Mutating a helical minibinder against ribosomal protein uL23

The starting design was a 64-residue minibinder with two helices lying against uL23, a protein of the large ribosomal subunit, from Boreoeutheria.

Target sequence: MFRRQKEKTGLEALYLGNSKWKSAPRRNKLDHYAIIKFPLTTESAMKKIEDNNTLVFIVDVQANKHQITQAVKKLYDMDVAKVNTLIRPDEEKQAYVQLAPDYDALDVANKIGII

Starting binder: SDYEREELIERSILLKKVYPRILKKIYKLKNAPNGDKKKLRRLIRIAKNIAKKIEILIEIIENQ

Here is the predicted structure of the unmutated complex.
């Protein structure tokens, strides 16, 4: 049985040629709902929820830890203890969001449909 | 439709792995001295919700 990950695929086809970042007018801060793309539902992500009070998300690659913290707090109405990020080989940003001790990642995951 | 069915099957397999781990947490908390009753009730609710999701997924898979 193949598990299909929600991965951002095929973006190289959209990036053609020399596209220098223009200082085009765009919002100076990301929309809180747009920063969080989707939660990971892999077995390793489930174990982070169960054992480490941590939710794992794919997020906007340009989002910093503070923006991710604020987006999670607003979107899911919870406090965050810390955020760790990494860039995946497919160039998506993965965020490990550890909840504050008075919040239970299992409970949140169940409420938002991860489990 | 083959993609949808495979996704549902993968989802059910994942929940079937998570469910017994939640049951173990419930068992440990029930047997702990001065166990947190509020957390125990929360875990039981989560386990019930997971069990319902598994039943629903199996039914959808079988009716495709």
């Amino acid at each position: 049985m193949f598990r299909r990950q929600k991965e951002k695929t095929g973006l190289e086809a959209l990036y053609l040629g020399n596209s220098k970042w223009k200082s085009a007018p765009r919002r100076n801060k990301l929309d809180h709902y747009a920063i969080i793309k989707f939660p990971l539902t892999t077995e390793s992500a489930m174990k982070k929820i169960e054992d480490n009070n941590t939710l794992v998300f794919i997020v906007d690659v340009q989002a910093n830890k503070h923006q991710i913290t604020q987006a999670v707090k607003k979107l899911y109405d919870m406090d965050v203890a810390k955020v760790n990020t990494l860039i995946r080989p497919d160039e998506e940003k993965q965020a490990y969001v550890q909840l504050a001790p008075d919040y239970d990642a299992l409970d949140v995951a169940n409420k938002i449909g991860i489990i | 439709s083959d993609y949808e069915r495979e996704e549902l099957i993968e989802r059910s397999i994942l929940l079937k792995k998570v469910y017994p781990r939640i049951l173990k947490k419930i068992y440990k908390l029930k047997n702990a001295p001065n166990g947190d009753k509020k957390k125990l009730r929360r875990l039981i609710r989560i386990a019930k919700n997971i069990a319902k999701k598994i039943e629903i997924l199996i039914e959808i898979i079988e009716n495709q």

The binder's first helix ran along the target helix bearing E43, M46 and E50. Its second helix met the target from D104 to N110, and both reached the target's tail, which ends at I115. All structures here were computed, and each effect on binding was judged from a predicted interface, never measured. Every mutant was made from the best design so far, the parent, and compared with it.

The first mutation was I to V at position 50, in the second helix, where the isoleucine rested against target I115. Computationally, the mutant bound more favorably than the start, and it became the parent. V50 still touched I115, while binder I22 lost contact with target L106. The smaller side chain may have fitted the tail more comfortably, though the contacts show no clear gain.

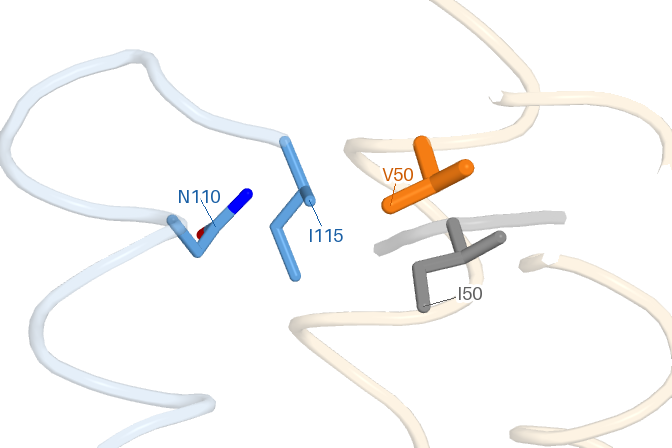
I to V at position 50 near target N110 and I115, with the old side chain gray, the new one orange and target residues blue. Dashes in these pictures mark polar contacts in a single prediction; the text goes by what most predictions agree on, which may be fewer bonds.

Next came K to R at position 17, a first-helix lysine that formed a salt bridge with target E43. According to the prediction, the mutant held the target about as well as the parent, which stayed in place. R17 only grazed E43, and binder L14 lost its contact there, suggesting that the bridge was dispensable.

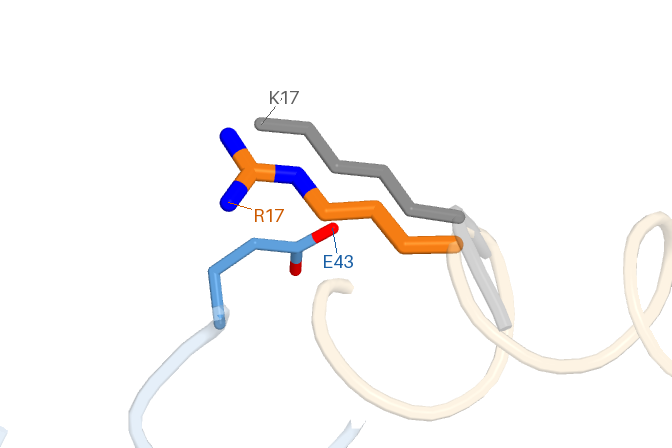
K to R at position 17, with target E43.

E to K at position 55 reversed a charge on the second helix, at a residue with no steady target contact. In predicted binding, the advantage went to the mutant, so K55 joined V50 in the parent. The lysine made no steady contact either. Overall charge or helix stability might be involved, but the contacts do not explain the gain.

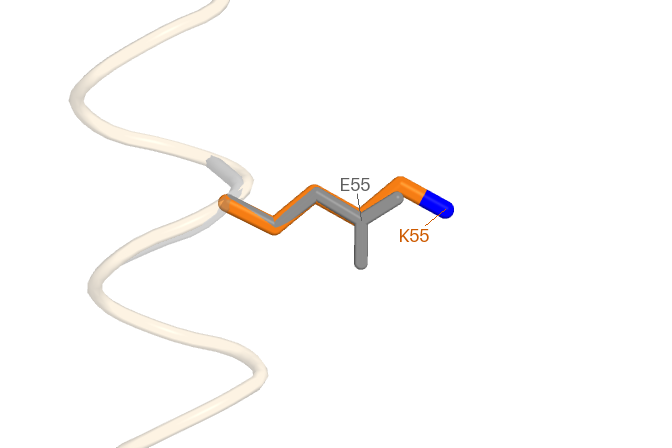
E to K at position 55, with the old binder overlaid on the new pose and no target residue close enough to draw.

V to L at position 18 enlarged a first-helix residue that sat against target M46. Modelled recognition of the target was far poorer. The binder shifted, L18 met target E50 and I115 instead, and binder V50 came off I115. The longer side chain probably did not fit the space beside M46.

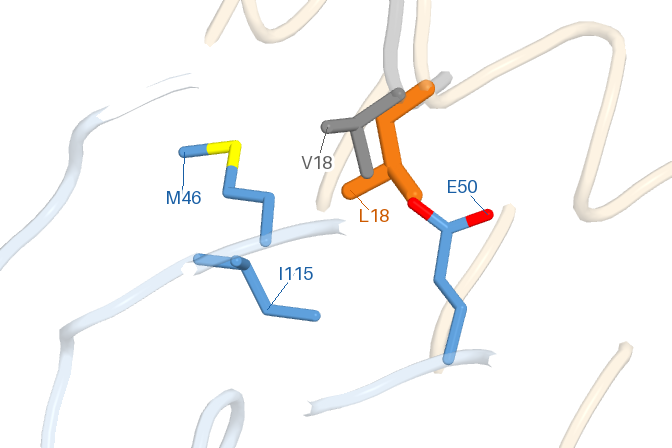
V to L at position 18, with target M46, E50 and I115.

K to R at position 25 changed a first-helix lysine that hydrogen-bonded to the backbone of target E50 and lay against E50 and L106. In the computation, this mutant bound less favorably than the parent. R25 kept the hydrogen bond but lost the packing, so its broad guanidinium group may have suited the site less than lysine's slim chain.

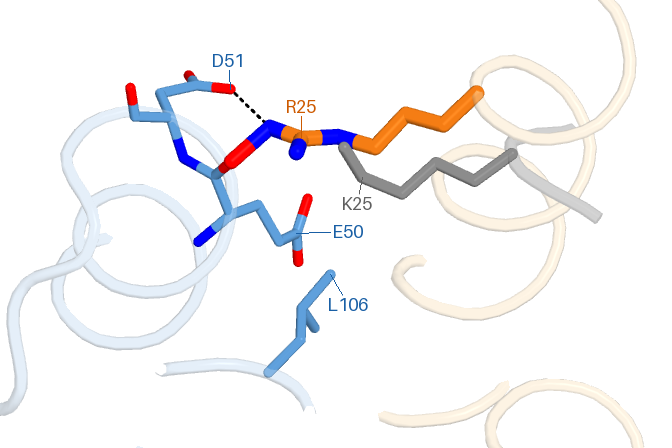
K to R at position 25, with target E50, D51 and L106.

The next mutant combined R to T at position 11 with L to F at position 57. R11 had hydrogen-bonded to the backbone of target G113 and I114, while L57 had no steady contact. The prediction made the pair worse at holding the target. Neither new residue engaged it steadily. Threonine is probably too short to reach the tail, although the two effects were not separated.

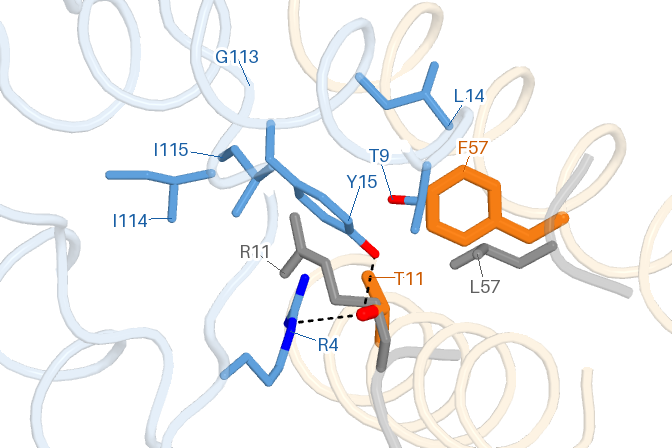
R to T at position 11 and L to F at position 57, with target residues including Y15, G113, I114 and I115.

L to Q at position 14 came together with K to G at position 25. In the parent, the leucine lay against target T41, T42, E43 and M46, and the lysine held target E50 and L106. Predicted binding favored the parent by a wide margin, and the mutant could not be placed with confidence. Glycine removes the side chain and tends to weaken a helix, but either mutation could have contributed.

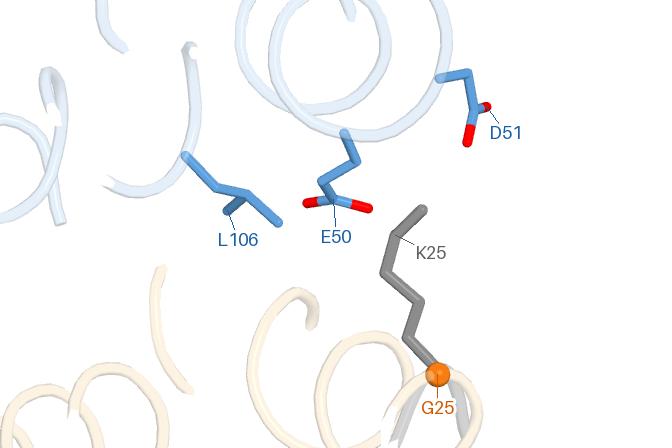
K to G at position 25, overlaid on the parent's pose, with target E50, D51 and L106.

Another pair was E to R at position 4, which had no steady contact, and L to E at position 14, on the target patch from T41 to M46. Computed recognition was much poorer. R4 found no partner, and E14 retained only M46. A negative charge next to target E43 is a plausible cause, though it was not tested alone.

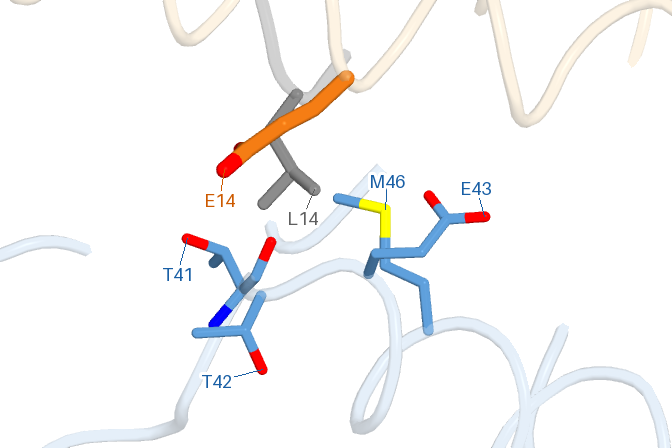
L to E at position 14, with target T41, T42, E43 and M46.

On the second helix, R to Q at position 42 was paired with R to K at position 45. R42 had lain against target D104 and D107, forming a salt bridge with D104, and R45 had bridged to D107. Computationally, the mutant bound less well than the parent. Q42 touched and hydrogen-bonded to D107, but K45 had no steady contact. Losing the salt bridges to this acidic patch likely accounted for the drop.

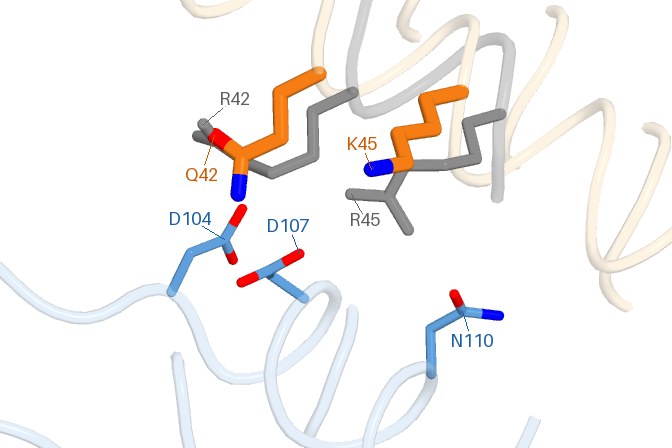
R to Q at position 42 and R to K at position 45, with target D104, D107 and N110.

R to Y at position 42 then altered just the arginine that bridged to target D104. By the prediction, it left the binder far worse at holding the target, with no reliable pose. A neutral, rigid ring is presumably a poor substitute for a flexible positive chain beside aspartates.

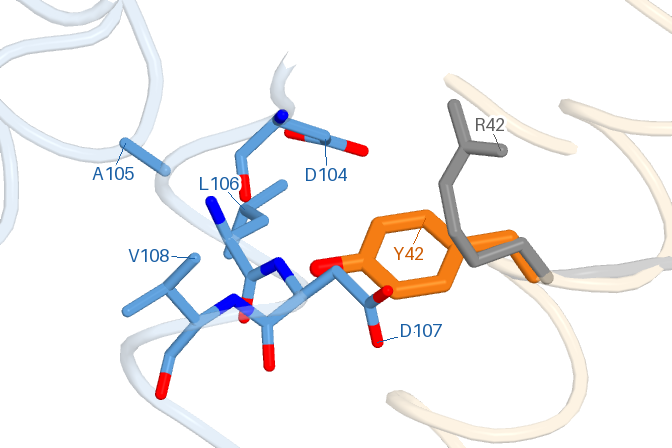
R to Y at position 42, overlaid on the parent's pose, with target D104 through V108.

R to F at position 21 replaced a first-helix arginine that formed a salt bridge with target E50 and lay against target K47, close to its like charge. The parent had a large advantage in predicted binding, and the mutant's placement was uncertain. Any relief from repulsion was apparently outweighed by losing the bridge or putting a bulky ring among charged residues.

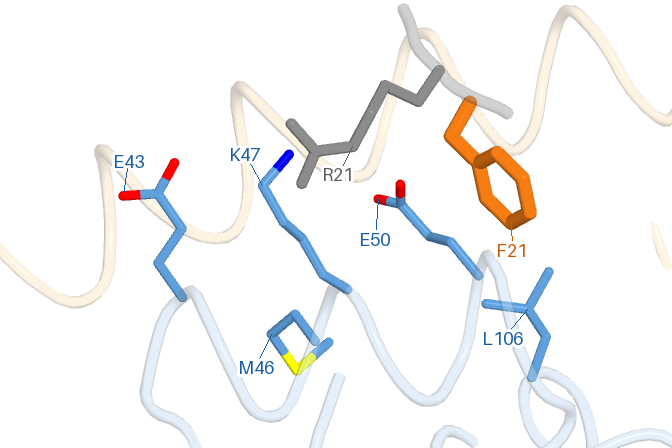
R to F at position 21, with target E43, M46, K47, E50 and L106.

K to N at position 25 was combined with K to L at position 53. Each lysine had both packed against the target and hydrogen-bonded to its backbone, K25 at E50 and K53 at I115. Modelled recognition was far poorer, and no dependable pose emerged. Asparagine is short and leucine's side chain cannot hydrogen-bond, so both anchors may have gone, in unknown shares of the loss.

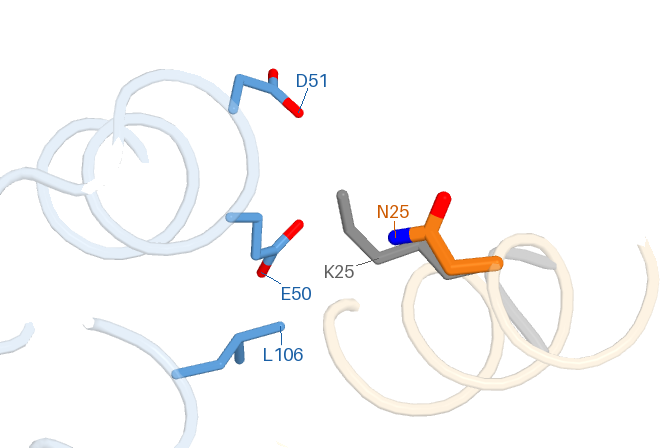
K to N at position 25, overlaid on the parent's pose, with target E50, D51 and L106.

I to A at position 22 trimmed a first-helix residue that, in the current parent, touched target L106. The computed binding was much less favorable, without a trustworthy pose. Alanine probably left a hydrophobic gap, either at the interface or between the binder's own helices.

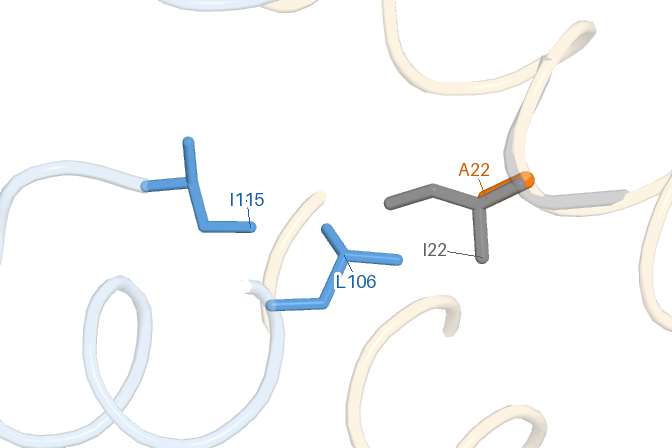
I to A at position 22, overlaid on the parent's pose, with target L106 and I115.

E to Q at position 7 was tried with L to F at position 57, and neither original residue had a steady contact. According to the prediction, the mutant was no better or worse at holding the target, and the parent was kept. Q7 just brushed target M1, and F57 made no steady contact. F57 being tolerated here points toward position 11 as the source of the earlier pair's loss.

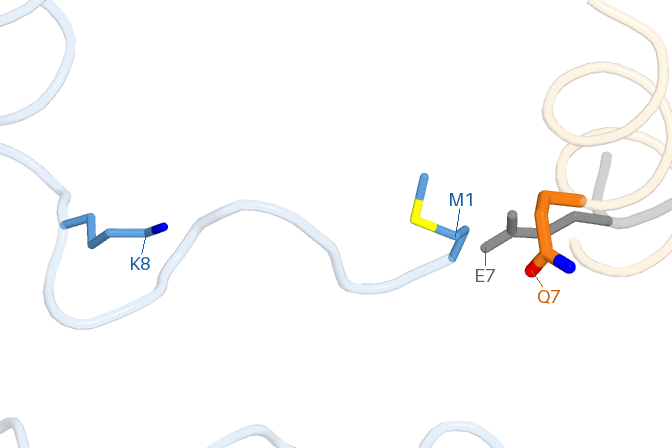
E to Q at position 7, with target M1 and K8.

The next mutant carried L to Q at position 14 and K to R at position 17, replacing the leucine on target T41 to M46 and the lysine bridged to target E43. Predicted binding favored the mutant, which became the parent. Q14 packed against target T41 and hydrogen-bonded to its side chain and backbone, while R17 lay against E43. Binder R11 gained contacts with target T41 and the Y15 backbone, and binder L8 reached target L16.

Since R17 alone had been neutral in an earlier parent, the glutamine's hydrogen bonds are an appealing explanation, but the two may have worked together. The result also casts suspicion on G25 in the earlier mutant that contained Q14.

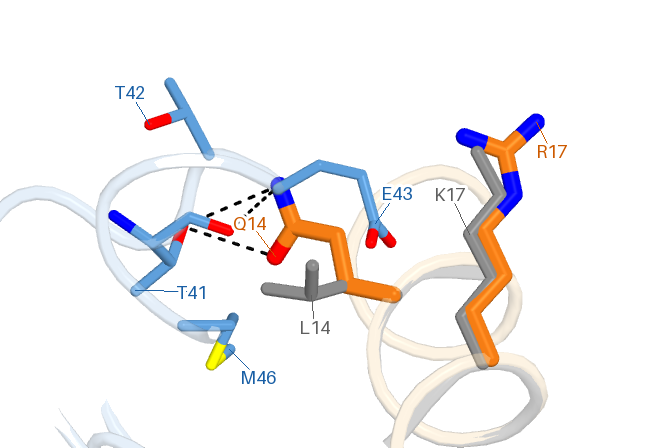
L to Q at position 14 and K to R at position 17, with the old binder overlaid on the new pose and target T41, T42, E43 and M46.

V to P at position 18 changed the valine against target M46. Computed recognition was far poorer, and the binder had no convincing placement. Proline lacks the backbone NH that a helix relies on, so it likely distorted the middle of the binding face.

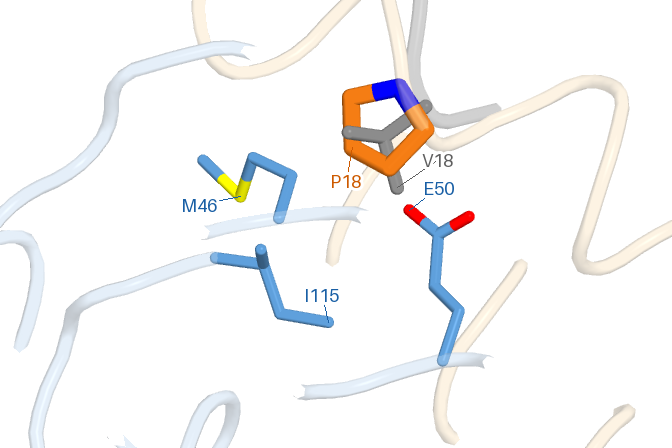
V to P at position 18, overlaid on the parent's pose, with target M46, E50 and I115.

I to S at position 60 altered a residue late in the second helix that now touched target L11. Computationally, the mutant bound less favorably than the parent. S60 had no steady contact, and the recently gained contacts of binder L8 and R11 disappeared. The isoleucine may have helped hold the target's N-terminal loop against the binder.

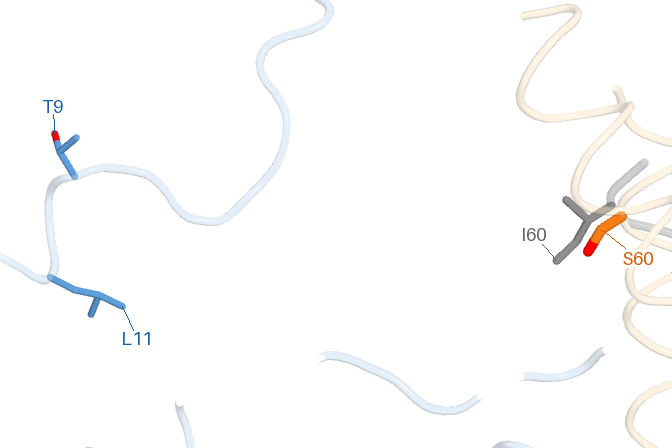
I to S at position 60, with target T9 and L11.

K to R at position 25 was tried on this newer parent, whose lysine still held target E50 and L106. The prediction made it far worse at holding the target, this time with no reliable pose. Keeping the charge was again insufficient, which suggests that lysine's shape mattered.

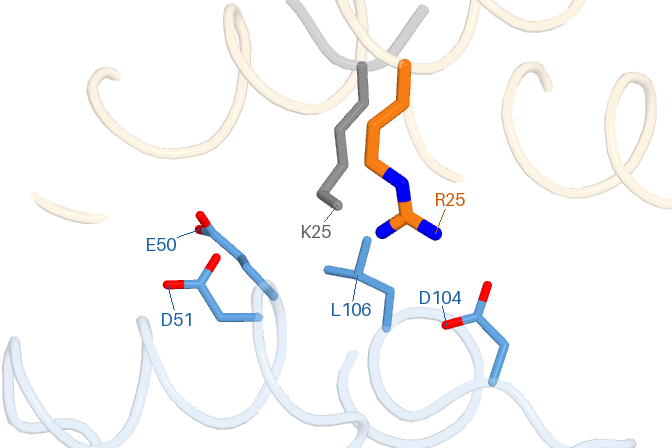
K to R at position 25, with target E50, D51, D104 and L106.

The best design overall therefore carried Q14, R17, V50 and K55. It was predicted to bind far better than the start, with a confidently modelled interface.

Final binder: SDYEREELIERSIQLKRVYPRILKKIYKLKNAPNGDKKKLRRLIRIAKNVAKKIKILIEIIENQ

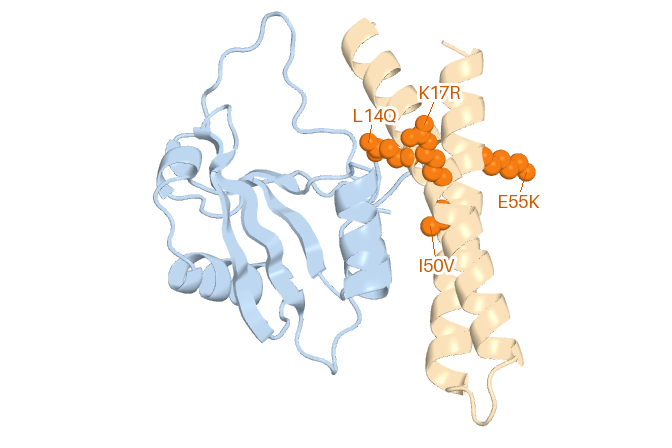
The final complex, with the target pale blue, the binder pale orange and the side chains that differ from the start as orange spheres.

The predictions favor a binder that meets this target's acidic residues with long positive side chains: R21 toward target E43 and E50, and R42 and R45 toward target D104 and D107. They favor lysine specifically at position 25, against target E50 and L106. Binder R11 and K53 supply hydrogen bonds to the backbone of the target's tail, and a neutral glutamine at 14, tested successfully alongside R17, pairs with target T41.

The hydrophobic positions appear sensitive to size. The modelled preferences were valine at 18 against target M46, valine at 50 against target I115, isoleucine at 22 near target L106 and isoleucine at 60 against target L11. Lysine at 55 helped without a visible contact. The predictions argue against aromatic rings at 21 or 42, leucine or proline at 18, arginine at 25, and small residues at 22 or 60. Less firmly, since they were tried only in pairs, they also discourage an acid at 14 and short side chains at 11 or 25.